# Side-chain swaps in a minibinder against PncC

A surface rich in alanine and glycine poses a chemical problem for a binder, because it offers little side chain to grip. The site considered here, on the nicotinamide-nucleotide amidohydrolase PncC, mixes these small residues with larger aliphatic and basic ones across helices and loops. Structures and outcomes are all computed, with each effect on binding inferred from a model's assessment of the interface rather than measured.

Target sequence: MTLARDVVAAAIAKGLTITTAESCTGGMVSAAITDIAGSSAMFERGFVTYSNTAKVEMVSVSEATLDAHGAVSEEVAAQMATGAANAARADVAVSITGIAGPGGSEHKPEGRVCFGVAAGGSVQTKTVEFGPIGRAQVRQRSVEAALTLIAEAIDSL

Starting binder: SAEEQREVDAELEPLDREFMKNADARFERLVEENGGKLTPEQFQAFMARFEKHQQGLREYVKDSVRERLAAAQ

Here is the predicted structure of the unmutated complex.
Amino acid sequence: MTLARDVVAAAIAKGLTITTAESCTGGMVSAAITDIAGSSAMFERGFVTYSNTAKVEMVSVSEATLDAHGAVSEEVAAQMATGAANAARADVAVSITGIAGPGGSEHKPEGRVCFGVAAGGSVQTKTVEFGPIGRAQVRQRSVEAALTLIAEAIDSL
Amino acid sequence: SAEEQREVDAELEPLDREFMKNADARFERLVEENGGKLTPEQFQAFMARFEKHQQGLREYVKDSVRERLAAAQ
């Protein structure tokens, strides 16, 4: 809540626009941003790429990368962020792909979430191991991490 | 209300100053990246984005002030 307000205010003050490519968070990052009055000035669209097909079609993730690394990977997170930034023509894009549970997936543990941030012509990635803290908590903690990454990206521009 | 508007104006002033400074810098960079001038379409796009952000800032501050005043009741 408070973090989303900071993101919206900072983006507007700098004349920046933000987009999202969300998998395991299901649109919750976009929802947090749009809860804030004035957010339409800095947030036009977000992408919910819940399936691998959606990642390919909506944000140009390559099938080769999905085959090689799986959806929950820094490689896919980077392509999701870059693809979203290009598709939305946004200054900052954050991507979230992870395993909320119950249980693991792709031979990877529950609570692993990979993030991508495309800003300033480059992309950075981060993996957080939240652990088996439950589906709702993995998703909520991912929203907080994504908003923090957006705030850091805005600050660097 | 008059109180609401005075508080909005006061809170908006420093934010609007920062916004204008950033907008000027962004405009200069855009012109430089395009060889020293903009097409009419590029200028219109910049102005539309500028006005949208300016309106967003006013909406943000207005909502912030209303929440603060309501919480004080």

The 73-residue helical binder begins without a reliably predicted placement on the target. Each candidate is compared with the baseline, the best design so far. Swaps always refer to the binder, and target residues are identified as such.

## 1. E59P

E59P, in helix 2, reduces predicted binding. Neither version has a dependable pose, so contacts offer no explanation. Proline lacks a backbone NH and may disturb the helix. The starting design remains the baseline.

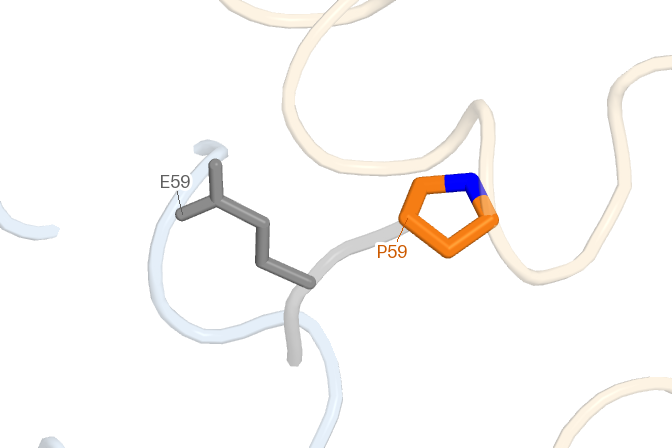
E59P, with the old binder overlaid on the new pose and the old side chain gray and the new orange; target residues, blue in these close-ups, are too distant to be drawn. Throughout, dashed lines are the polar contacts of just the one model drawn; only those that persist from model to model count as bonds in the text.

## 2. R49H

R49H, also in helix 2, leaves predicted binding essentially unchanged. Histidine is shorter than arginine and mostly neutral, but with neither design reliably docked, the comparison says little about this position. The swap is not kept.

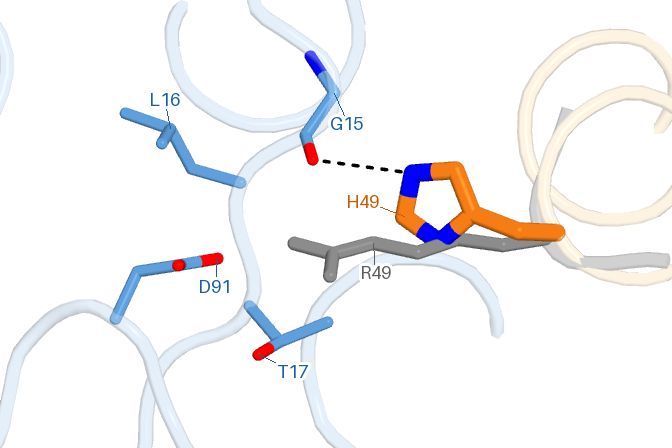
R49H with target G15, L16, T17 and D91.

## 3. R26N + S64Q

For R26N + S64Q, the predicted effect is negative. The pair removes a positive charge from helix 1 and lengthens a polar side chain in helix 2. Placement stays uncertain, leaving no contacts to explain the loss, and both swaps are dropped.

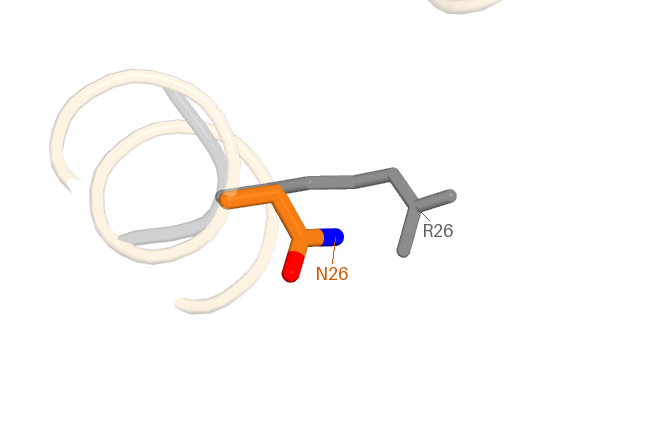
R26N, with the old binder overlaid on the new pose and no target residue near enough to draw.

## 4. E67Q

With E67Q, predicted binding stays about the same. The neutral amide, late in helix 2, grazes target R5, whereas the baseline has no settled position. This marginal contact brings no clear benefit, and the baseline stands.

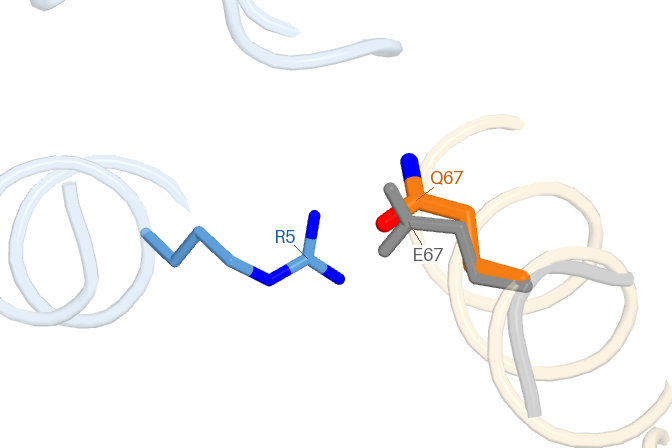
E67Q beside target R5.

## 5. F19L + N22Y

F19L + N22Y improves predicted binding. Helix 1 now has defined contacts: L19 rests against target A13 and forms a backbone-to-backbone hydrogen bond with it, while Y22 lies against target K14. Leucine may fit beside the small alanine more easily than phenylalanine does, although this candidate cannot separate the swaps. Both enter the baseline.

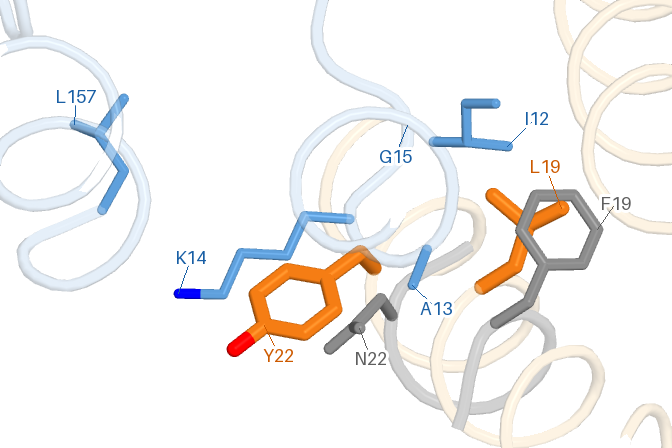
F19L + N22Y with target I12, A13, K14, G15 and L157.

## 6. K52H + E59I

K52H + E59I has a negative predicted effect. In the baseline, K52 sits against target A41, and E59 skims target A37 and G38. Replacing these charged helix 2 residues with an imidazole and a branched hydrocarbon leaves the docking uncertain. Either could be responsible, and neither is retained.

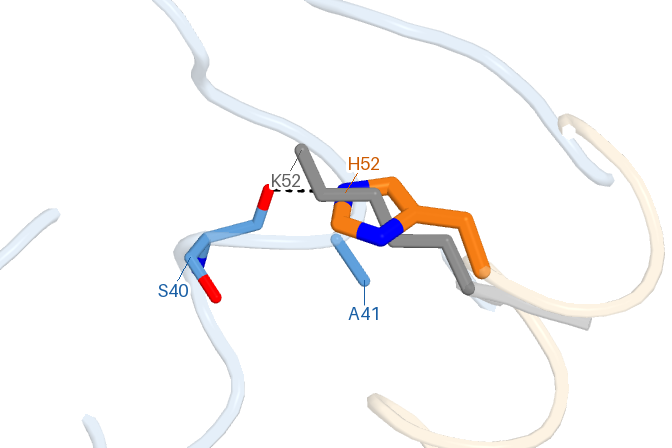
K52H near target S40 and A41.

## 7. E18K + K52E + E59Q

Under E18K + K52E + E59Q, predicted binding is greatly reduced. Charge is reversed at E18, which lay against target A13, and at K52, which met target A41; E59 loses its charge near target A37 and G38. No reliable pose survives. These target residues are all uncharged, so no broken ion pair explains the result. The baseline is kept.

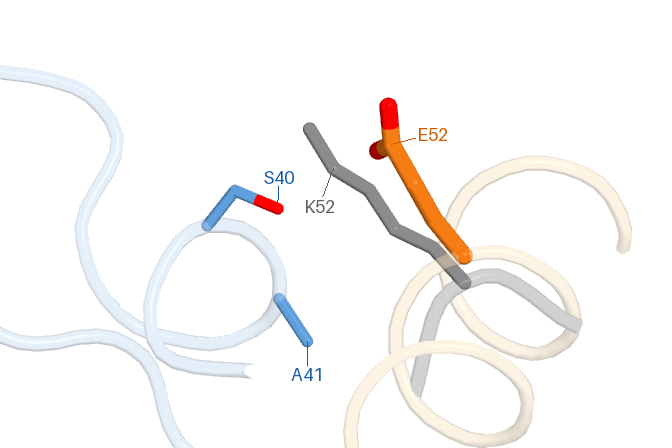
K52E with target S40 and A41, the variant superimposed on the earlier design's pose.

## 8. K52M

K52M alone sharply reduces predicted binding. Methionine has roughly lysine's reach and might be expected to cover target A41 equally well, yet the model can no longer place the binder with confidence. Together with the histidine and glutamate candidates, this suggests that lysine's charged tip matters, although the alanine contact does not show why. K52 stays.

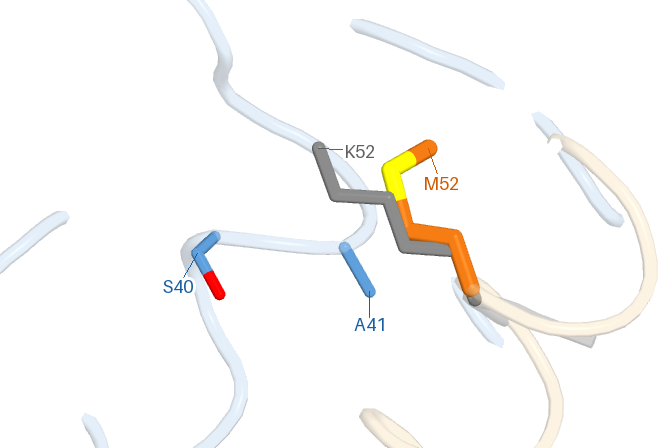
K52M beside target S40 and A41.

## 9. H53Q + G56H + E59T

The predicted effect of H53Q + G56H + E59T, all in helix 2, is strongly negative. Baseline H53 lies against target I12 and G15 and hydrogen-bonds to the backbone of target L16 and A41. G56 lightly contacts target I12, G38 and A41, and E59 brushes target A37 and G38.

The candidate has no dependable pose. A ring replacing glycine could crowd the interface, but the other swaps may also contribute. All are discarded.

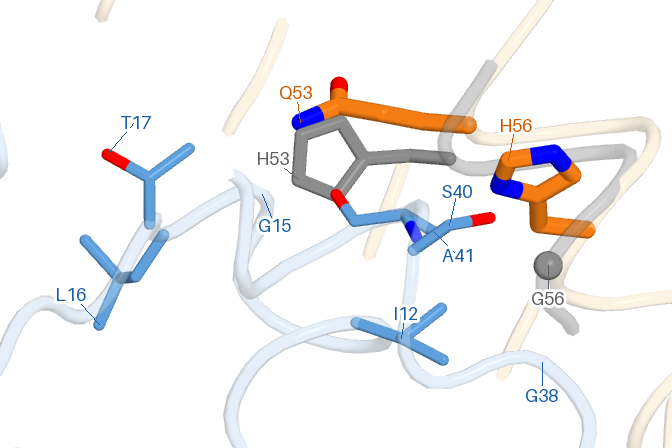
H53Q + G56H with target I12, G15, L16, T17, G38, S40 and A41.

## 10. E18D + Y22R

E18D + Y22R lowers predicted binding. The baseline contacts of E18 with target A13 and of Y22 with target K14 give way to an uncertain placement. Aspartate has less reach than glutamate, and arginine could be repelled by the target lysine, but neither explanation is tested alone. The baseline does not change.

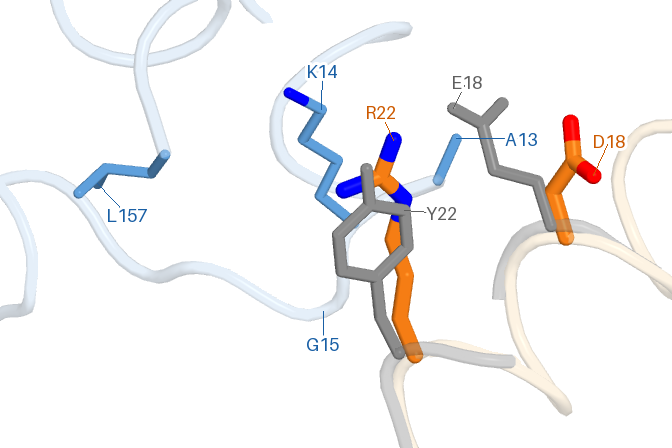
E18D + Y22R with target A13, K14, G15 and L157, the variant superimposed on the earlier design's pose.

## 11. L15R + S64T + E67Q

With L15R + S64T + E67Q, predicted binding is improved. In helix 1, position 15 exchanges a glancing contact with target A13 for one with target A9. In helix 2, T64 hydrogen-bonds to target R5, where serine had no steady contact. Q67 only grazes that arginine, giving up the salt bridge made by E67.

Threonine's added methyl may help orient its hydroxyl, but no swap can be credited individually. All three are carried forward.

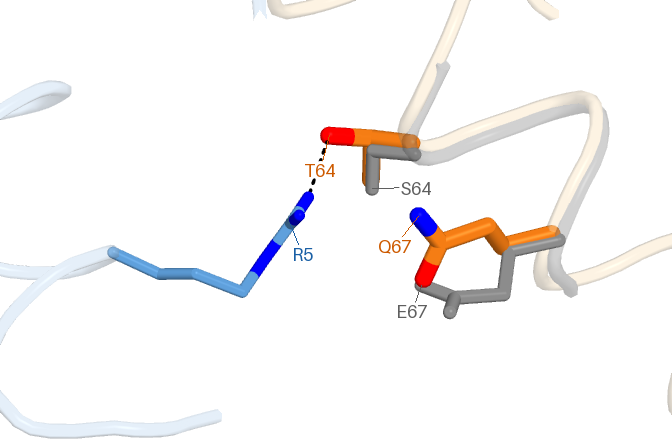
S64T + E67Q around target R5.

## 12. H53L

H53L has a positive predicted effect. Leucine keeps the contacts with target I12 and G15 but gives up histidine's hydrogen bonds to the backbone of target L16 and A41. An aliphatic side chain plausibly suits this largely nonpolar patch, as it has no polar atoms to strip of water.

Other contacts shift too. Binder Y22 gains contact with target G15, while binder R26 loses its hydrogen bond to the backbone of target K14. Binder R49 moves its hydrogen bond from the backbone of target G15 to that of target A41 and loses a salt bridge with target D91. L53 joins the baseline.

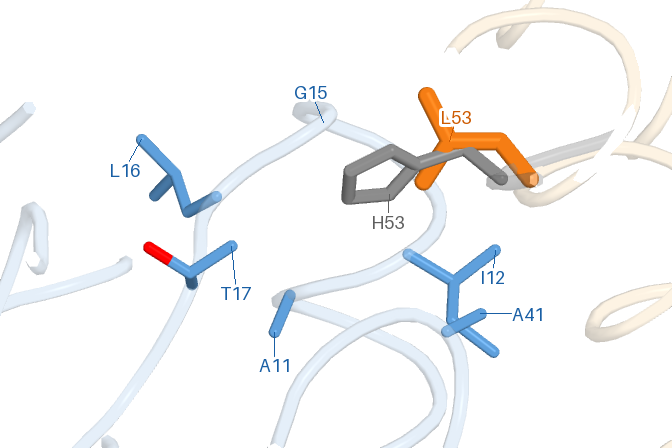
H53L with target A11, I12, G15, L16, T17 and A41.

## 13. E18K + L19F + L57V

E18K + L19F + L57V reduces predicted binding by a large margin. The original contacts are light: E18 with target A13, L19 with target I12 and A13, and L57 with target I12. The candidate cannot be docked reliably. Restoring phenylalanine may crowd this patch, but the charge reversal and the shorter valine are also possible causes. None is adopted.

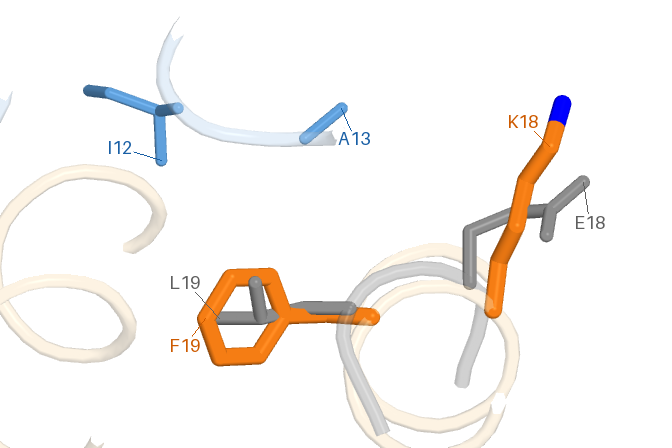
E18K + L19F with target I12 and A13, the variant superimposed on the earlier design's pose.

## 14. Y22F + L53E + E59Q

For Y22F + L53E + E59Q, the predicted effect is strongly negative. Baseline Y22 covers target K14 and G15 and hydrogen-bonds to the backbone of that lysine. L53 meets target I12 and G15, and E59 just reaches target A37 and G38.

Placement becomes uncertain. Burying a carboxylate against isoleucine is probably costly, although the lost hydroxyl at position 22 or charge at position 59 could also matter. The baseline holds.

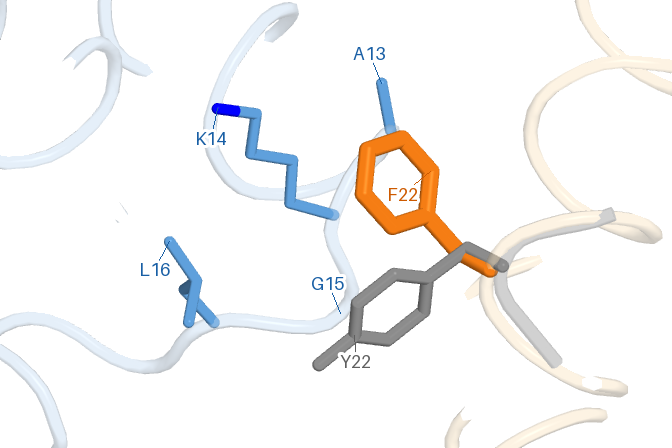
Y22F with target A13, K14, G15 and L16, the variant superimposed on the earlier design's pose.

## 15. Y22N

Y22N, which restores the starting residue, improves predicted binding. Tyrosine's contacts with target K14 and G15, including its hydrogen bond, are replaced by a hydrogen bond to the backbone of target A13. A compact amide appears to suit this helix end in the current design. The result hints that F19L drove the gain in candidate 5, although the surrounding sequence has since changed. N22 is kept.

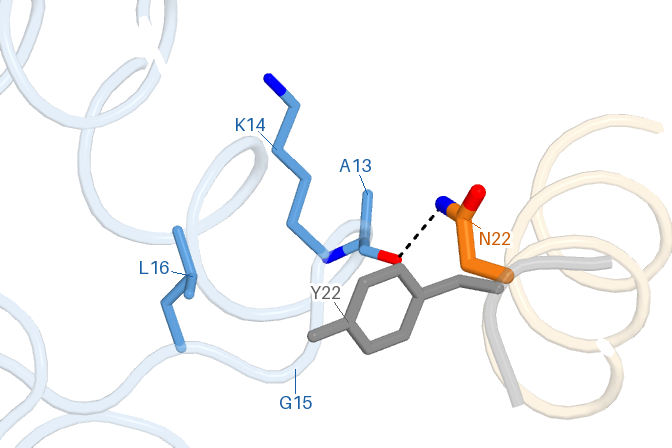
Y22N with target A13, K14, G15 and L16.

## 16. R49N

With R49N, predicted binding falls steeply. Arginine hydrogen-bonds to the backbone of target A41, whereas the asparagine candidate has no reliable pose, perhaps because the shorter side chain cannot reach. Histidine was neutral here in candidate 2, but that baseline had no settled interface to lose. R49 is retained.

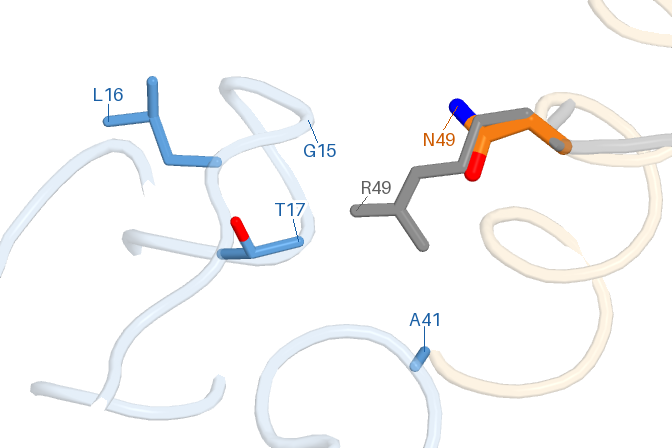
R49N with target G15, L16, T17 and A41, the variant superimposed on the earlier design's pose.

## The resulting design and what the site favors

Candidate 15 is the best overall, differing from the start by L15R + F19L + H53L + S64T + E67Q. Its predicted binding is greatly improved, and its interface is modelled with confidence.

Final binder: SAEEQREVDAELEPRDRELMKNADARFERLVEENGGKLTPEQFQAFMARFEKLQQGLREYVKDTVRQRLAAAQ

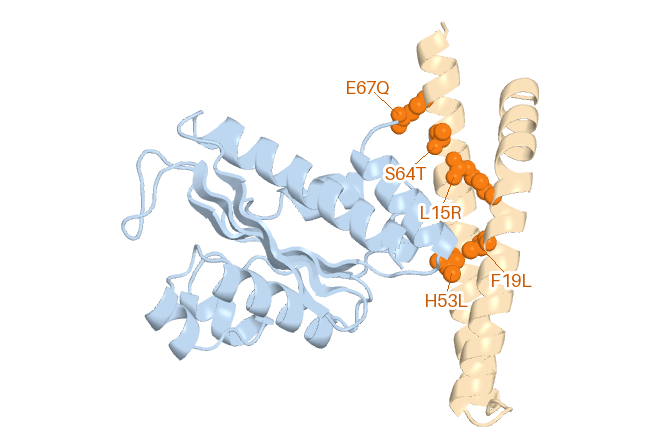
The final complex, with the target pale blue, the binder pale orange and side chains that differ from the start shown as orange spheres.

The predictions favor aliphatic side chains against the target's nonpolar patch, with binder L53 on target I12 and G15 and binder L19 on target A13. Beside them, they favor hydrogen bonds to the target backbone, from a short amide at binder position 22 to A13 and from a long arginine at position 49 to A41. Lysine is preferred at binder position 52, also against target A41. Single swaps support the choices at positions 22, 49, 52 and 53.

Farther along helix 2, target R5 is met by an acid, a hydroxyl and an aromatic residue. Binder D63 forms a salt bridge with it, T64 hydrogen-bonds to it, and Y60 lies against it and hydrogen-bonds to its backbone. Y60 also covers target A9 and I36, T64 meets target M1, and D63 and E59 rest against target A37. Y60 and D63 are never swapped, so their importance is inferred from contacts alone.

The predictions most clearly disfavor methionine at binder position 52 and asparagine at 49, and they argue against proline at 59. On the weaker evidence of combined swaps, they also discourage a carboxylate at 53, bulk at 56, phenylalanine at 19 and lysine at 18.